Engineer: The target is an Enterobacterales tyrosine-type recombinase/integrase, possibly a single domain: MGNAMVALKTAGEVKAVSAELAKNKKTNLFRCLWAMQFESALRFGDAVKLTWVQFAEGKTHLSIKQEKTGKLHKVAITPAMRFIVQARREEAADRPCFGEYIFSLSDLRSKGQPVSHNAVLTEYGKCGRRAGFQDVGSHTPRKS

The starting antibody Fv, numbered sequentially along each chain: VH: QVQLVESGGGVVQPGGSLRLSCAASGFTLSKNNMHWVRQVPGKGLEWVAIITRKENKKYYADSVQGRFTISRDNSKKTLFLRMNSLRAEDTAVYYCAKRDRKIYFIDYWGQGTLVTVSS VL: DIQMTQSPSTLSASVGDRVTITCRASQGIGSNLAWYQQKPGKAPKLLIYKASSLQSGVPSRFSGSGSGTEFTLTITSLQPEDFATYYCQQNQLLPTFGQGTKVEIK

Analyst: Everything said here about structures and binding comes from computational prediction, not measurement.

Engineer: What's the effect of heavy-chain N33W + light-chain L93W on binding?

Analyst: Strongly negative, by prediction. In the parent, N33 in CDR-H1 hydrogen-bonds to the backbone of target A93 and D94, while L93 in CDR-L3 grazes target C97 and G99. The candidate has no reliable pose. Tryptophan may be too bulky, but neither mutation can be blamed individually.

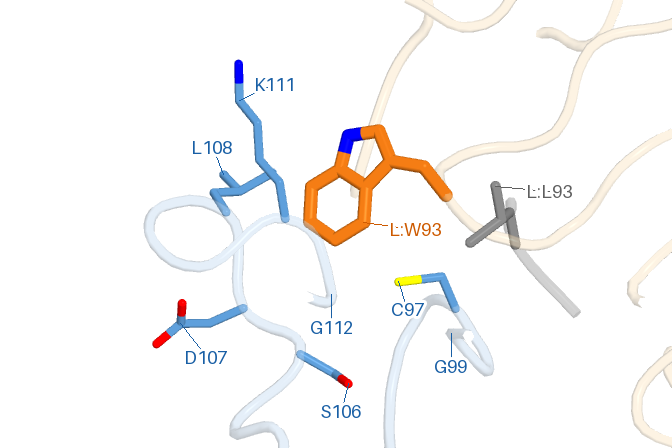
Light-chain L93W near target C97 and G99, with the old side chain gray, the new one orange and target residues blue. These views use one predicted model apiece and draw its polar contacts as dashes; some don't hold up in repeat predictions, and the text doesn't count them.

Engineer: How does heavy-chain Y104L rank against the parent?

Analyst: Level in predicted binding, so the parent stays. This CDR-H3 tyrosine rests against target R89, A93 and F98, and leucine keeps the latter two. Heavy-chain R101 gains contact with A93, while heavy-chain N33 loses its bond to D94's backbone. The ring seems dispensable.

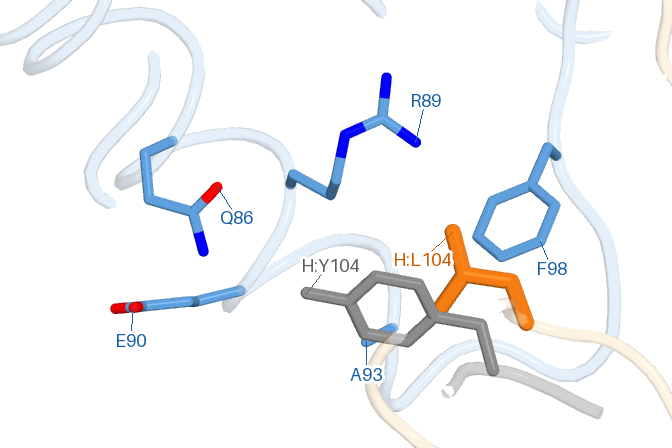
Heavy-chain Y104L with target R89, A93 and F98.

Engineer: Suppose heavy-chain Y59I is present. Is binding poorer?

Analyst: No, it's predicted to be about as good, and the parent stays. Either side chain at this CDR-H2 position lies against target P96 and L108, suggesting that nonpolar surface is what matters.

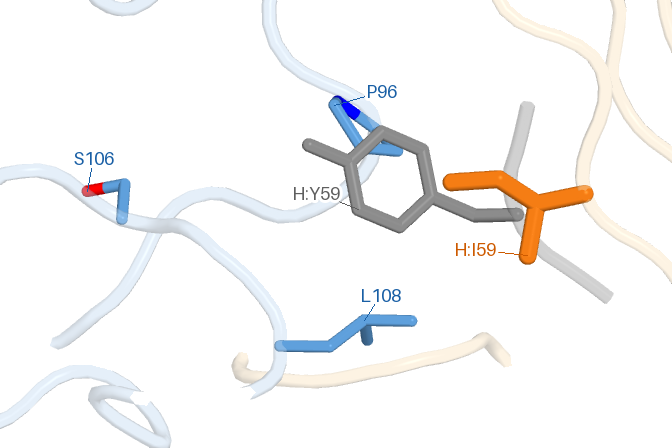
Heavy-chain Y59I with target P96 and L108.

Engineer: What does light-chain G30K do?

Analyst: Its predicted effect is strongly negative. G30 in CDR-L1 only brushes target V53, and lysine leaves no dependable pose. A long, positive side chain may not suit that spot.

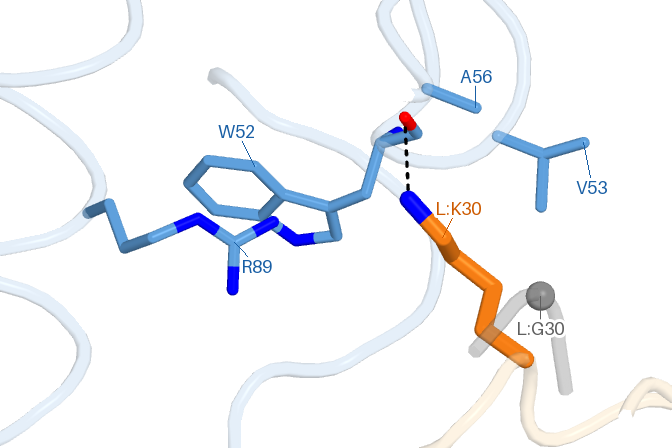
Light-chain G30K near target V53 and R89.

Engineer: Where does heavy-chain R99Q rank?

Analyst: Below the parent in predicted binding. R99 in CDR-H3 hydrogen-bonds to the backbone of target R95. Glutamine can also donate hydrogen bonds, but it's shorter and uncharged, and the pose becomes uncertain.

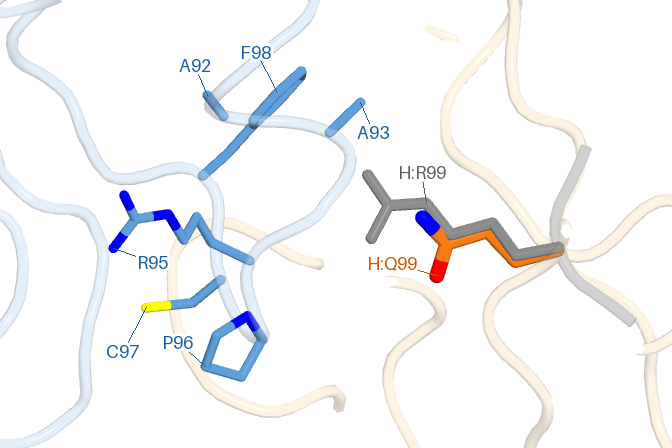
Heavy-chain R99Q near target A93, R95 and F98.

Engineer: Would heavy-chain N33Y + K54R make a poorer binder?

Analyst: Yes, a much poorer one is predicted. N33 and K54, in CDR-H2, both touch target D94 in the parent, and the candidate has no trustworthy pose. Arginine preserves the charge, so I suspect tyrosine's bulk, though the pair doesn't isolate it.

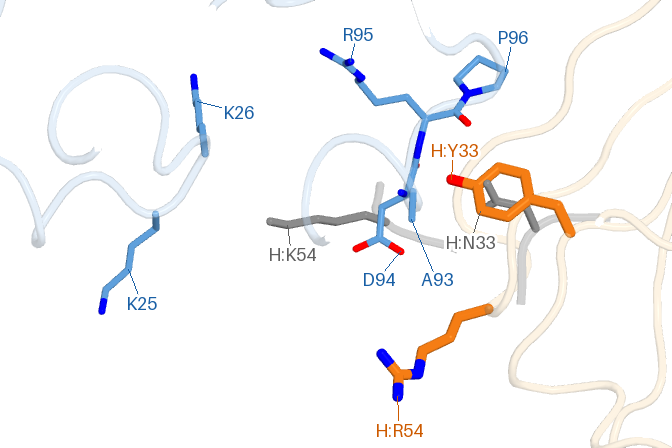
Heavy-chain N33Y + K54R around target A93 and D94.

Engineer: And the effect of heavy-chain R99M?

Analyst: Strongly negative in the prediction, with no settled pose. Methionine is long and flexible, but its side chain can't donate the hydrogen bond that arginine gives target R95's backbone.

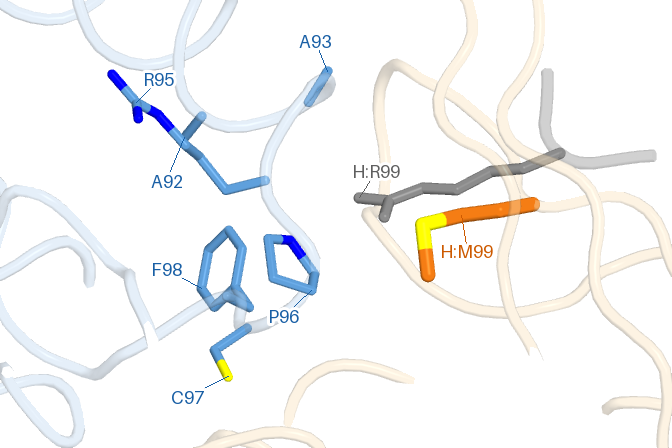
Heavy-chain R99M near target R95 and P96.

Engineer: How does heavy-chain E55D + R99A compare?

Analyst: It's predicted far below the parent and can't be placed reliably. E55 in CDR-H2 has no lasting target contact, whereas alanine removes the group that bonds to target R95. The other R99 substitutions make R99A the likelier cause, so we keep the parent.

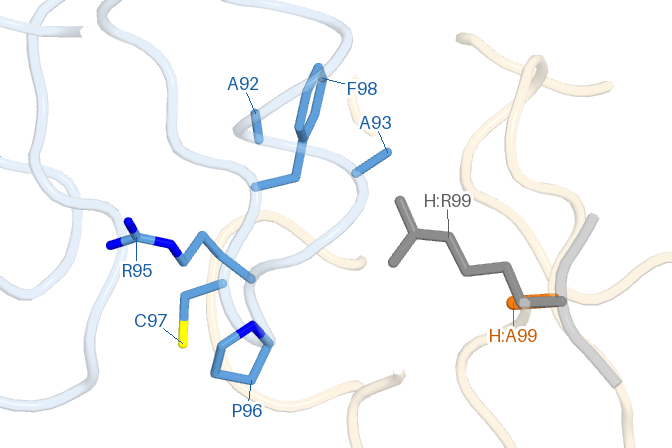
Heavy-chain R99A near target R95 and F98.

Engineer: Does heavy-chain N33L weaken binding?

Analyst: No, predicted binding is about the same, and the parent stays. Leucine gives up asparagine's hydrogen bonds and only skims target D94, R95 and P96. New bonds, from heavy-chain R53's backbone to target D94 and from heavy-chain Y104 to target R89's backbone, may compensate. Size seems to matter more here than polarity.

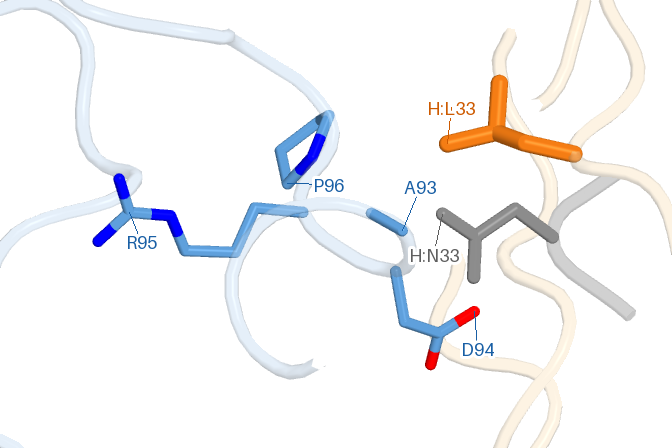
Heavy-chain N33L with target A93, D94, R95 and P96.

Engineer: What's the effect of light-chain G30V?

Analyst: Neutral, by prediction, so it isn't kept. Valine sits against target V53 and E100, where glycine hardly reaches V53. There appears to be room for a small side chain, but added contact alone brings no clear gain.

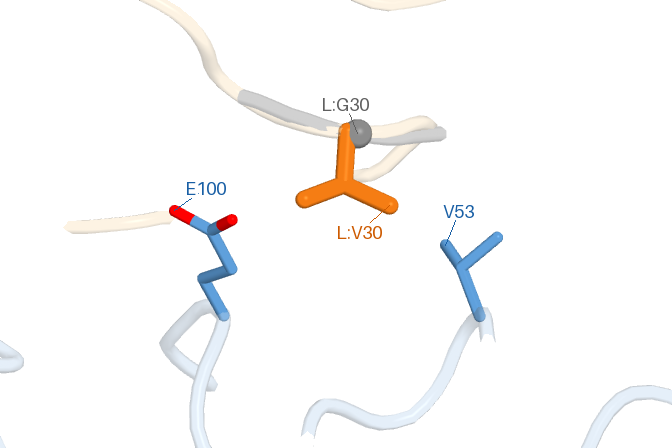
Light-chain G30V with target V53 and E100, the old binder overlaid on the new pose.

Engineer: Where does light-chain N91Y + L94Y rank?

Analyst: Far below the parent in predicted binding. In CDR-L3, N91 bonds backbone to backbone with target F98, and L94 nestles against target P96 and L108. The candidate has no credible pose. The rings may crowd this close approach, though either could be responsible.

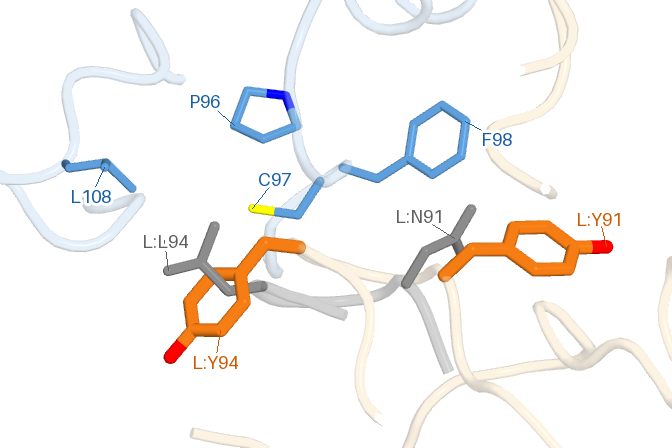
Light-chain N91Y + L94Y overlaid on the parent's pose, near target P96, F98 and L108.

Engineer: Suppose we have heavy-chain Y104L + light-chain Q92Y. Is that a poorer binder?

Analyst: No, a far better one is predicted, and it becomes the parent. Q92 in CDR-L3 bonds to target G99's backbone and touches E100. Tyrosine keeps the backbone pairing with G99 and the E100 contact, extends the pairing to F98, reaches G112 and hydrogen-bonds to Q113. Heavy-chain L104 again meets target A93 and F98, and heavy-chain R99 now leans on F98. Since Y104L alone is neutral, Q92Y probably drives the gain, perhaps by laying its ring along the target's loop.

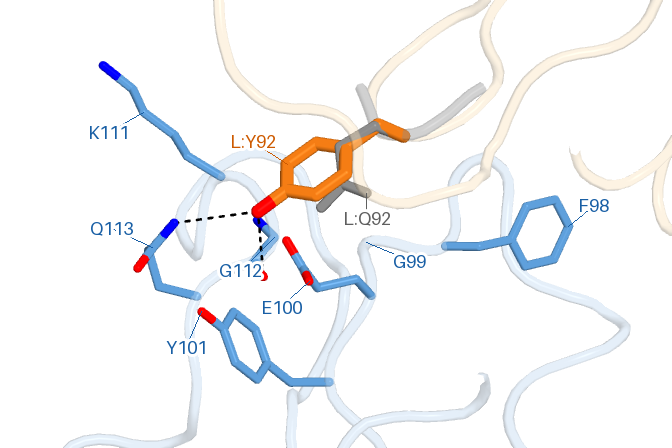
Light-chain Q92Y with target F98, G99, E100, G112 and Q113, the old binder overlaid on the new pose.

Engineer: What does light-chain G30S do to binding?

Analyst: The predicted effect is positive, and this becomes the parent. Glycine now scarcely meets target E100, while serine rests against it. Light-chain Y92 gains a hydrogen bond to E100 and loses contact with target G112. A small polar group may suit the glutamate, although valine and lysine are judged on the earlier parent, so the comparison is imperfect.

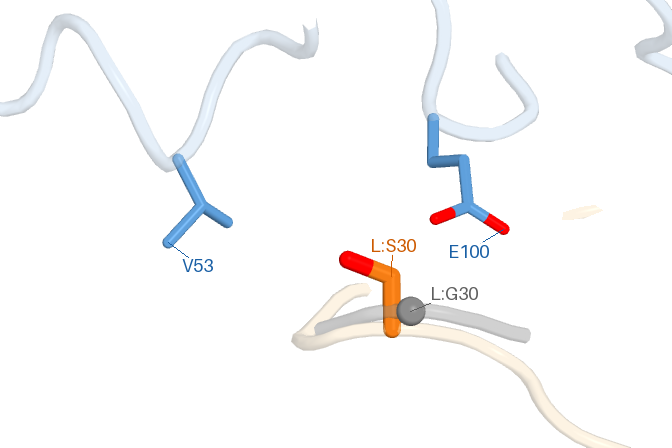
Light-chain G30S with target V53 and E100.

Engineer: How does heavy-chain L104G + light-chain L93G rank?

Analyst: Far below the parent, by prediction. Position 104 loses target A93 and nearly loses F98, while position 93 loses target K111. Heavy-chain R101's salt bridge to target E90 also goes, as does heavy-chain N33's bond to D94. Glycines remove nonpolar surface and may loosen both loops, but their effects can't be separated.

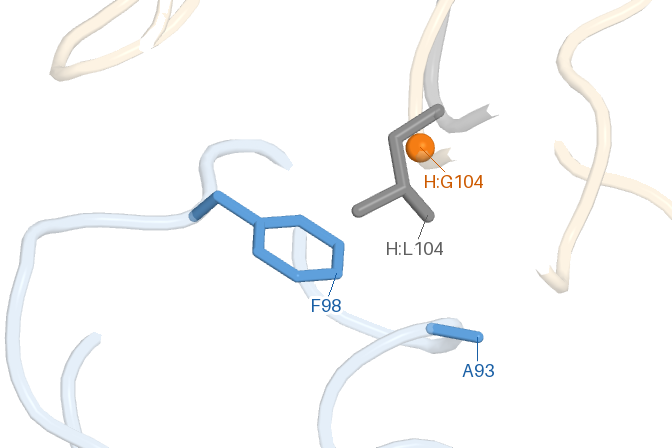
Heavy-chain L104G with target A93 and F98.

Engineer: Would light-chain Y92I make binding poorer?

Analyst: Yes, much poorer in the prediction. Isoleucine still touches target G99 and E100 and pairs with G99's backbone, but the hydrogen bonds to F98 and E100 disappear. Heavy-chain R99 also loses contact with target F98. Hydrophobicity alone seems unable to replace tyrosine's flat ring and hydroxyl.

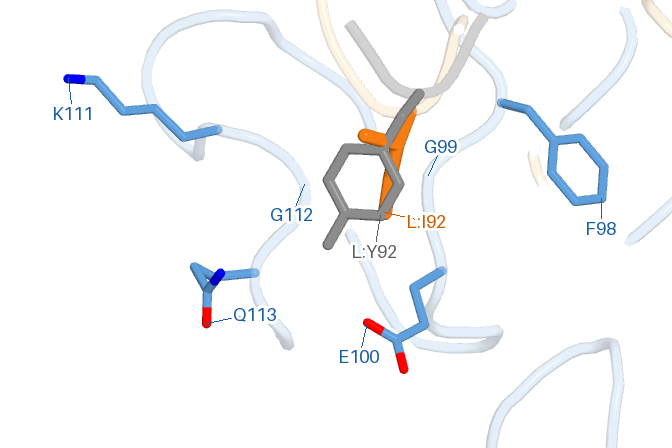
Light-chain Y92I with target F98, G99 and E100.

Engineer: Which design is best overall?

Analyst: The one carrying heavy-chain Y104L and light-chain G30S + Q92Y. Its modelled interface is confident, and it's predicted to bind far better than the start: VH: QVQLVESGGGVVQPGGSLRLSCAASGFTLSKNNMHWVRQVPGKGLEWVAIITRKENKKYYADSVQGRFTISRDNSKKTLFLRMNSLRAEDTAVYYCAKRDRKILFIDYWGQGTLVTVSS VL: DIQMTQSPSTLSASVGDRVTITCRASQGISSNLAWYQQKPGKAPKLLIYKASSLQSGVPSRFSGSGSGTEFTLTITSLQPEDFATYYCQQNYLLPTFGQGTKVEIK

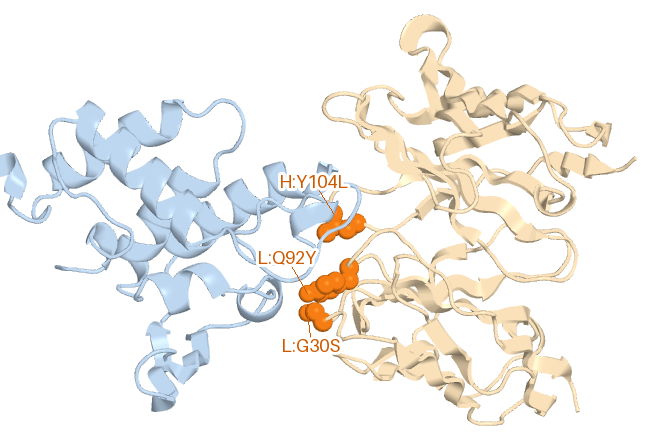
The final complex, with the target pale blue, the binder pale orange and changed side chains as orange spheres.

Engineer: What does this target want from a binder?

Analyst: The predictions favor gripping its helix at E90 to D94 and the following loop through E100. On the heavy chain, they favor arginines: R53 and R101 form salt bridges with the helix's acidic residues, and R99 bonds to the target's backbone. Heavy-chain I50 and Y59 and light-chain L94 supply nonpolar cover for target P96, and leucine suffices at heavy-chain 104 against target A93 and F98.

On the light chain, they favor backbone pairing from positions 91 and 92 to target F98 and G99, with tyrosine at 92 and a small serine at 30 beside target E100.

They disfavor replacing heavy-chain R99, and putting lysine at light-chain 30 or isoleucine at light-chain 92. On evidence from paired mutations only, they also disfavor aromatics at heavy-chain 33 and light-chain 91, 93 and 94, and glycines at heavy-chain 104 and light-chain 93.